# Mutating a nanobody against a Triparma kinesin light chain

The target was kinesin light chain from Triparma, possibly a single domain of the protein.

Target sequence: MSTASDYISEALIEKLRDLLKRMERALGEENVVTLWTLNSLGVQLNENKEFEEAKEVWERCLAGRMKVLGEDHKDTLGSLNILGAVYEGLKNYEKALEYYERALEGCERLLGKNHPETLGTVVNIAIIYKVQKDYEKAEELYQRALEGYEAQLGKYKKATKDCA

Starting nanobody, numbered sequentially along the chain: QVQLQESGGGLVQAGGSLRLSCAASGSTFGYFFLGWYRQAPGKEREFVAAIMRGGRTIYADSVKGRFTISRDNAKNTVYLQMNSLKPEDTAVYYCAVLGSFSLDELYWGQGTQVTVSS

Structure prediction before any mutation:
């Protein structure tokens, strides 16, 4: 069942597939621009509800980013969080935790324990434990995230004051 | 790209109530909280309340017990129920969102004015 919005989304996906092929030929499959294009294709596939293909594209993107950028790179950590969310949506909580925990370890090393991306990953893990009815573990992680967000309030106040 | 639209502000007498709404449009894949900040004339923007992905809430001490944040995921809308309003609550109220795959900064709405008269 197709609408004008669906037609536009399909056309954009086709353009991204073509762009990806051109980037692969021009820059190689492991070039960071090629991988960025691959990630963008995953986003558009997911928005068009093509979830299995989005997953496959994002798995390929993660593998490339791991090889080229390493596990602690911000883009690789983003790919790990994306796949955590993908597997959470599929109700494969074991894989979701695997990806989220790898992302959390990298975010803590790279960004610190109170960085918003670190705290977001803590919340994602807490949600998995809540769904699995491990309420004690979930509460512990929620409390960590709440304390971390409170620690961030001064940082955001200072930044907005200087920019205003 | 997320767009936020606040509504529900207005003039109210002290002790009264208002309910603010924030409608989010665009993709919210990967966000981890929606919240409210406020800014009174001549003051810094300050945190009011947030609701995290998964439903957990946090409140500034100055509003705890008087304000309640809630979310309707089906409508991509967050609400702030403000009771027992005081003149000190007078401010522009901003909806904010932070996504786990986005920039370090909060995305802001345009704001809605709340004025509490004595």
């Amino acid at each position: 069942m197709s609408t004008a919005s669906d037609y536009i989304s399909e056309a954009l996906i086709e353009k991204l597939r073509d762009l990806l092929k051109r980037m692969e030929r021009a820059l190689g499959e492991e070039n960071v621009v090629t991988l960025w294009t691959l990630n963008s294709l995953g986003v558009q596939l997911n928005e068009n509800k093509e979830f299995e293909e989005a997953k496959e594209v994002w798995e390929r993107c993660l593998a490339g980013r791991m090889k080229v950028l390493g596990e602690d790179h911000k883009d690789t950590l983003g790919s790990l969080n994306i796949l955590g969310a993908v597997y959470e949506g599929l109700k494969n909580y074991e894989k979701a935790l695997e990806y989220y925990e790898r992302a959390l370890e990298g975010c803590e090393r790279l960004l610190g324990k109170n960085h918003p991306e670190t705290l977001g990953t803590v919340v994602n893990i807490a949600i998995i434990y809540k769904v699995q009815k491990d309420y004690e573990k979930a509460e512990e992680l929620y409390q960590r995230a709440l304390e971390g967000y409170e620690a961030q309030l001064g940082k955001y106040k200072k930044a907005t004051k200087d920019c205003a | 790209q997320v767009q936020l639209q606040e509504s529900g502000g207005g003039l109210v007498q002290a002790g009264g109530s208002l309910r603010l709404s924030c409608a989010a449009s665009g993709s919210t894949f990967g966000y981890f909280f929606l919240g409210w900040y406020r800014q009174a004339p001549g003051k810094e923007r300050e945190f009011v309340a947030a609701i995290m992905r998964g439903g957990r809430t946090i409140y500034a001490d100055s509003v705890k017990g008087r304000f309640t944040i809630s979310r309707d995921n089906a409508k991509n809308t967050v609400y702030l129920q403000m009771n027992s309003l005081k003149p000190e609550d007078t401010a522009v109220y901003y909806c904010a969102v932070l996504g786990s795959f986005s920039l370090d900064e909060l995305y802001w709405g345009q704001g809605t004015q709340v004025t509490v008269s004595s």

All structures and binding changes here were computed from predicted interfaces, not measured.

## Trial 1: F101N

The mutation F101N, in CDR3, probably lowered predicted affinity, so the starting design remained the parent. The binder's Phe101 had rested against target Gly78 and Ile82, whereas the asparagine variant could not be placed reliably. A small polar amide may have been a poor partner for the isoleucine, though that did not establish a need for a ring here.

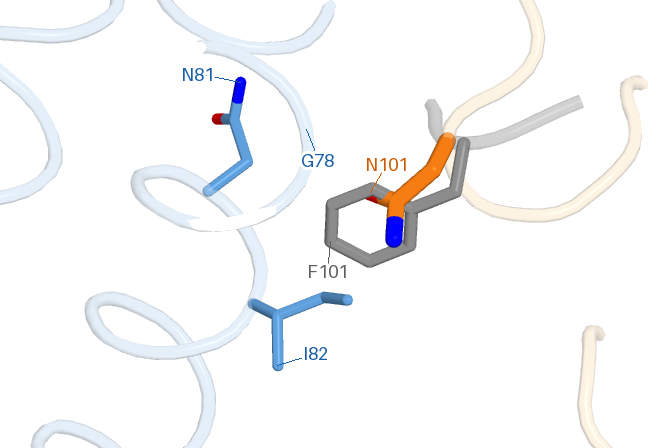
F101N near target Gly78, Asn81 and Ile82, with the variant overlaid on the parent's pose, the old side chain gray, the new one orange and target residues blue. Here and below, any dashes link polar atoms that lie close in one sampled model; only those that persist from model to model count as bonds in the text.

## Trial 2: M52K

With M52K in CDR2, the nanobody was predicted to bind more weakly, and the mutation was dropped. Met52 had occupied a hydrophobic patch formed by target Val123, Leu146 and Tyr149. The variant gave no trustworthy complex. Lysine is about as long as methionine but ends in a charge, which would presumably be costly to bury among those side chains.

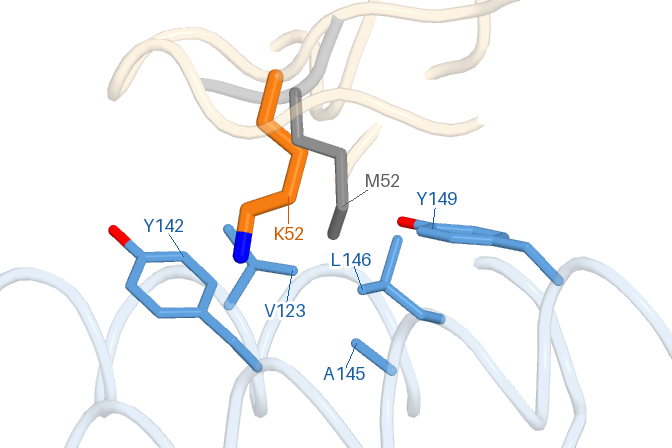
M52K overlaid on the parent's pose, beside target Val123, Leu146 and Tyr149.

## Trial 3: F33L

F33L, in CDR1, raised predicted affinity sharply, and this variant became the parent. Phe33 had contacted target Tyr149; Leu33 kept that contact and also reached target Leu153. The nanobody shifted on the surface, bringing its Phe32 against target Asn124. Its framework residue Tyr37 gained a hydrogen bond to the backbone of target Leu153 and a contact with target Tyr156.

Both side chains are hydrophobic, so shape was the likelier explanation. The smaller leucine may have let the nanobody settle into a position that also engaged its framework.

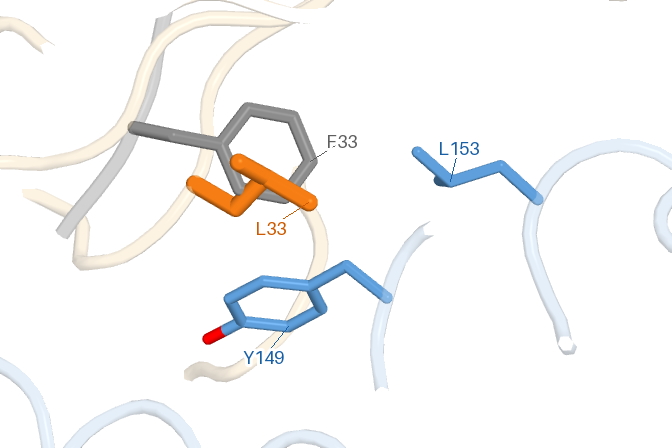
F33L with target Tyr149 and Leu153.

## Trial 4: D104G

The CDR3 mutation D104G was superior by the score and was carried forward with F33L. In the parent, Asp104 had no consistent partner, whereas Gly104 hydrogen-bonded through its backbone to target Glu117. Binder Ile58 gained contact with target Tyr149, binder Glu105 met target Lys161, and the backbone of binder Leu106 bonded to target Thr160. Binder Phe101 lost its contact with target Glu117.

Glycine allows backbone angles that other residues resist. That freedom, or the removal of a negative charge near a glutamate, may have helped the loop approach.

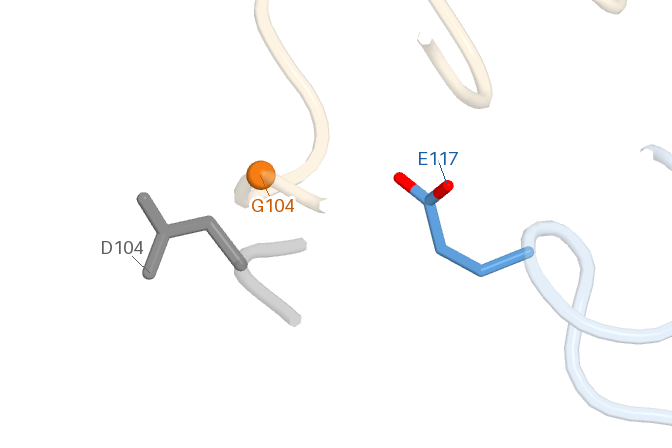
D104G beside target Glu117, with the old binder overlaid on the new pose.

## Trial 5: F32L, R53K and Y107S

Combining F32L in CDR1, R53K in CDR2 and Y107S in CDR3 made predicted affinity fall steeply, and none was kept. In the parent, Phe32 lay against target Gly120, and Tyr107 against target Lys161 and Cys163. Binder Arg53 formed a salt bridge with target Glu88, hydrogen-bonded to target Asn124 and leaned on target Ile127.

The variant had no dependable binding geometry. Lysine preserves arginine's charge but lacks its broad, flat hydrogen-bonding group, and the other mutations both removed aromatic rings. Any of these changes could have contributed.

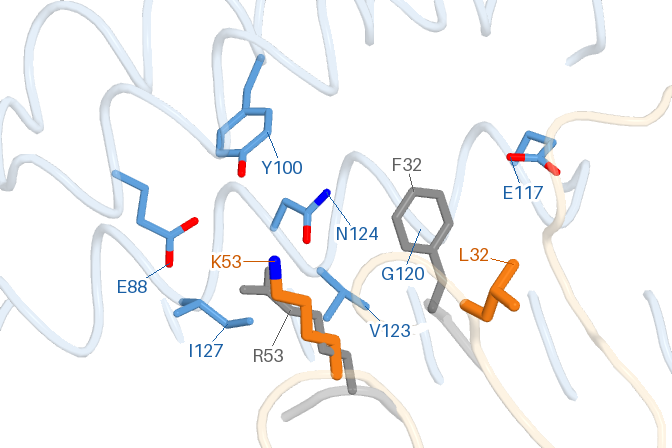
R53K and F32L with target Glu88, Gly120, Asn124 and Ile127.

## Trial 6: M52Y

The M52Y variant was predicted to bind far more weakly, leaving the parent unchanged. In CDR2, Met52 had nestled among target Val123, Ala145, Leu146 and Tyr149, and with tyrosine no convincing complex emerged. A rigid ring with a polar tip probably fitted poorly where a flexible chain had lain. Together with M52K, this suggested a site suited to a nonpolar side chain of moderate size.

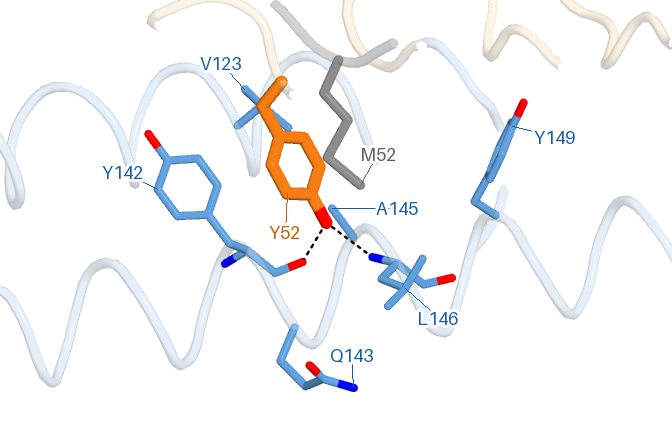
M52Y among target Val123, Ala145, Leu146 and Tyr149.

## Trial 7: L33S

Predicted affinity dropped heavily with L33S, so leucine stayed in CDR1. Where Leu33 had engaged target Tyr149 and Leu153, serine only grazed the tyrosine. The nanobody moved, and its Phe29, Phe32 and Arg45 lost their respective contacts with target Ala85, Gly120 and Lys157. Serine was probably too short and polar for this hydrophobic spot, and the wider losses suggested that position 33 helped seat the whole binder.

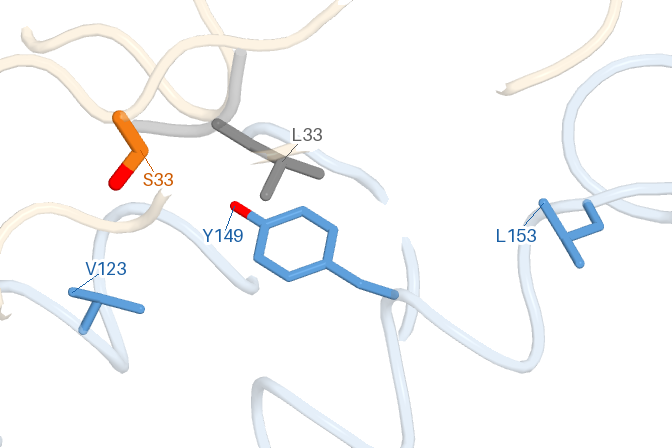
L33S with target Val123, Tyr149 and Leu153.

## Trial 8: R53N

R53N, in CDR2, was far inferior by the score and was discarded. Arg53 had tied the loop to target Glu88, Asn124 and Ile127, while the variant's placement was too uncertain to read. Asparagine can form hydrogen bonds, but it has neither the charge for a salt bridge nor a long stem to lay against isoleucine. This single mutation pointed to the arginine's importance, although it could not separate charge from reach.

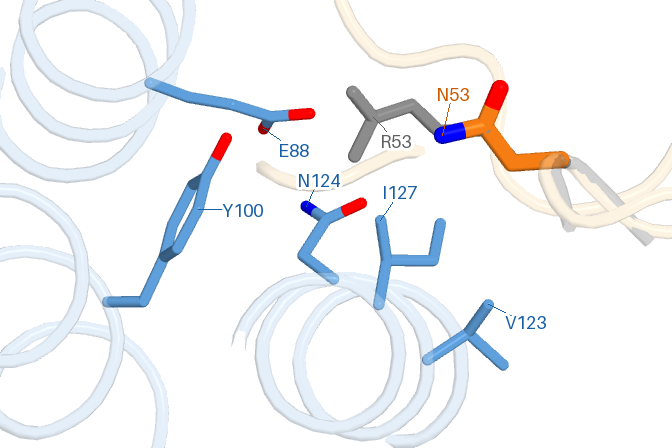
R53N overlaid on the parent's pose, near target Glu88, Asn124 and Ile127.

## Trial 9: F32S, R56L and I58T

F32S in CDR1, together with R56L and I58T in CDR2, caused a large fall in predicted affinity, and the parent stood. Ser32 still contacted target Gly120, added hydrogen bonds to its backbone and to target Asn124, and touched target Val123. Leu56 stayed against target Tyr142 but lacked the arginine's salt bridge to target Glu139. Thr58 retained target Leu146 while giving up target Tyr149 and Leu153.

Binder Leu98 gained contact with target Tyr149, but the framework lost Tyr37's hydrogen bond to target Leu153 and Glu44's salt bridge to target Lys157. The new hydrogen bonds evidently did not offset the losses, and no single mutation could be blamed.

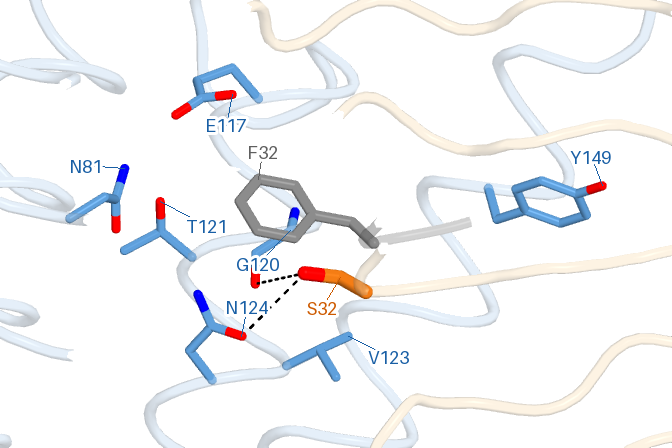
F32S with target Gly120, Val123 and Asn124.

## Trial 10: L33I

With L33I in CDR1, the nanobody was predicted to bind much more weakly, and leucine was again retained. Ile33 contacted target Tyr149 but missed target Leu153. Binder Tyr37 lost its hydrogen bond to that leucine's backbone, and binder Glu44 lost its salt bridge to target Lys157. New contacts from binder Thr28 to target Asn46 and Glu47, and from binder Ile58 to target Glu150, did not compensate.

Isoleucine matches leucine in size but branches closer to the backbone. That difference seemed to matter: of the residues tried here, only leucine reached target Leu153.

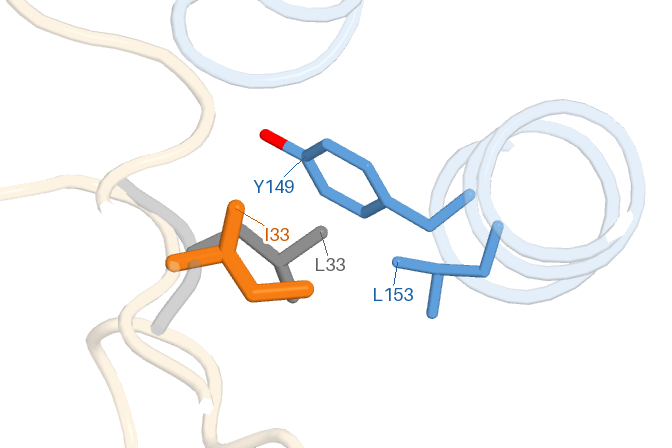
L33I with target Tyr149 and Leu153.

## Trial 11: F32H

F32H left predicted affinity essentially unchanged, and the parent kept its CDR1 phenylalanine. His32 lay against target Gly120 just as Phe32 had. A glycine leaves an open patch on a helix, which either flat ring could plausibly cover despite their different polarity.

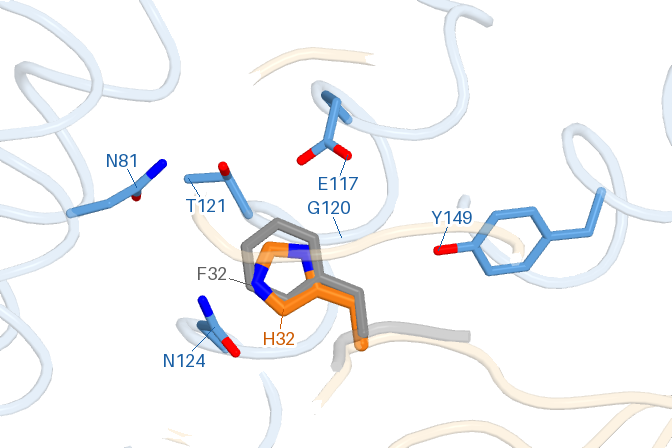
F32H near target Glu117, Gly120 and Asn124.

## Trial 12: S102L, L106Q and Y107E

The CDR3 combination of S102L, L106Q and Y107E was inferior by the score and was not adopted. Leu102 made firmer contact with target Ile82, which serine had only brushed. Gln106 stayed beside target Tyr156 but lost the backbone hydrogen bond to target Thr160. Glu107 found no lasting partner, whereas tyrosine had rested on target Lys161 and Cys163.

Binder Glu44 and Arg45 also lost packing against target Lys157, as did binder Glu105 against target Lys161. A looser fit along the target's C-terminal stretch may have outweighed the gain, although the mutations were not tested separately.

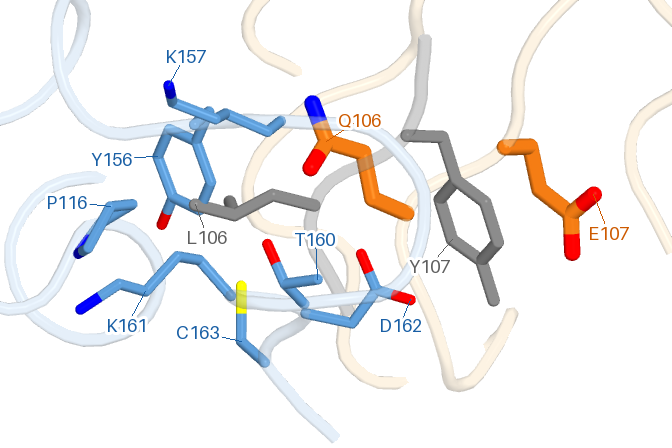
L106Q and Y107E with target Tyr156, Thr160, Lys161 and Cys163.

## Trial 13: M52L, G99R and F101G

A variant carrying M52L in CDR2 plus G99R and F101G in CDR3 was predicted to bind more tightly and became the parent. Leu52 held on to target Leu146 and Tyr149 but no longer reached target Val123 or Ala145. Arg99, like the glycine before it, only skimmed target Glu117. Phe101 had by then been lying against target Asn81, Ala85, Tyr100 and Asn124; Gly101 instead made a backbone hydrogen bond to target Glu117.

Binder Arg45 gained a backbone-to-backbone hydrogen bond with target Lys157, while binder Arg56 and Ile58 picked up target Leu146 and Glu150, respectively. Links from binder Glu105, Leu106 and Trp108 to target Lys161, Thr160 and Lys158 disappeared. Leucine plausibly suited the hydrophobic patch, and glycine may have eased the loop, but this mixed exchange did not clearly explain the gain or identify its source.

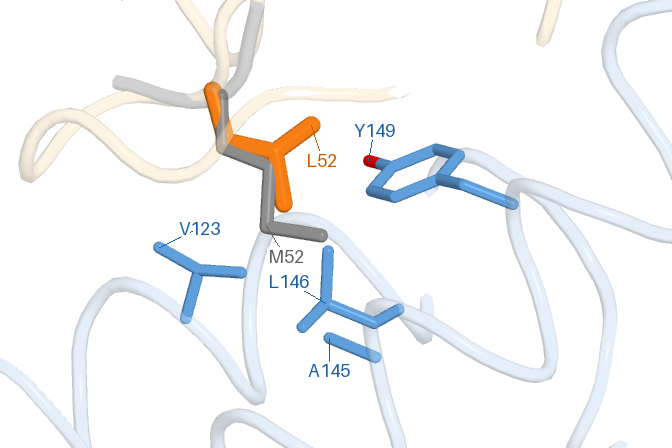
M52L among target Val123, Ala145, Leu146 and Tyr149.

## Trial 14: R56L

Predicted affinity held about level with R56L alone, so the parent kept Arg56 in CDR2. Leucine preserved the contact with target Tyr142 but lost the salt bridge to target Glu139, and neither it nor binder Leu52 touched target Leu146. The salt bridge apparently contributed little, perhaps because water competed for the charges. This also hinted that R56L was not the main problem in trial 9, although the parent there was different.

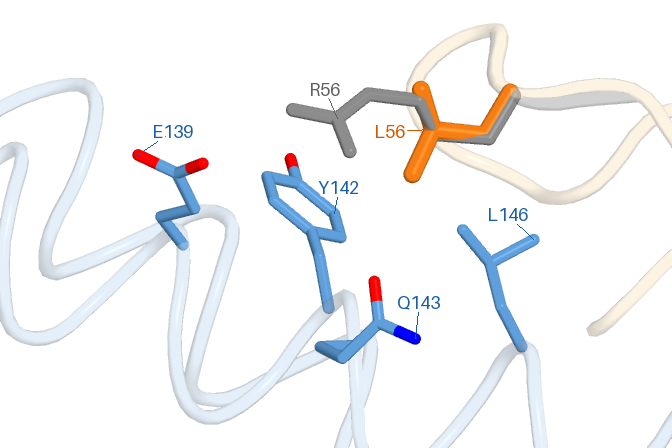
R56L with target Glu139, Tyr142 and Leu146.

## Trial 15: S27H, F32D and G104Y

S27H and F32D in CDR1, with G104Y in CDR3, lowered predicted affinity greatly and were rejected. Ser27's hydrogen bond to target Glu47 gave way to a glancing contact. Asp32 remained on target Gly120 but lost target Glu117, while Tyr104 traded glycine's backbone hydrogen bond, now to target Tyr156, for contacts with target His115, Pro116 and Glu117.

Binder Leu4, Leu106 and Trp108 gained contacts near the target's C terminus. However, binder Arg45 let go of target Lys157, and binder Gly101 lost its hydrogen bond to target Glu117. Repulsion between the new aspartate and that glutamate was one possible cause, and a loop displaced by the bulky tyrosine was another.

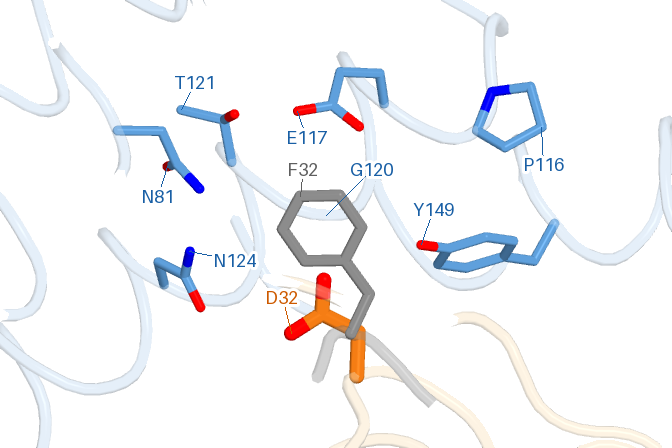
F32D near target Glu117, Gly120 and Asn124.

## The best design and what the target favored

The best design came from trial 13 and carried F33L, M52L, G99R, F101G and D104G. It had a confidently modelled interface and was predicted to bind far more tightly than the starting nanobody.

Final sequence: QVQLQESGGGLVQAGGSLRLSCAASGSTFGYFLLGWYRQAPGKEREFVAAILRGGRTIYADSVKGRFTISRDNAKNTVYLQMNSLKPEDTAVYYCAVLRSGSLGELYWGQGTQVTVSS

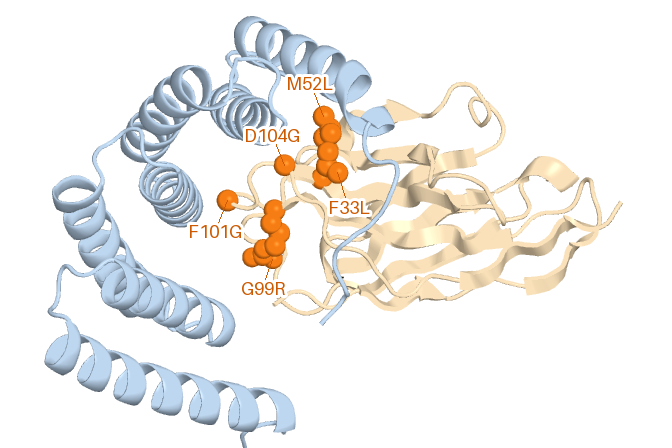
The whole final complex, with the target pale blue, the binder pale orange and side chains that differ from the start shown as orange spheres.

The predictions favored closely fitted aliphatic side chains on the target's Leu146, Tyr149 and Leu153 patch. Binder position 33 called for leucine, and position 52 accommodated methionine or leucine, with Ile58 alongside. Binder Arg53, reaching target Glu88 and Asn124, looked like the key polar anchor, whereas Arg56 could give way to leucine. Position 32 accepted either phenylalanine or histidine over target Gly120.

In CDR3, the predictions preferred glycine at 104 and, within a combined change, glycine at 101, both bonding to the target through their backbones. Framework contacts from Tyr37, Glu44 and Arg45 to target Leu153, Tyr156 and Lys157 also seemed worth preserving, since losses there accompanied several falls in predicted affinity.

The changes to avoid, by these predictions, were an aromatic, small polar or beta-branched residue at binder position 33, a charge or bulky ring at 52, and a short neutral side chain at 53.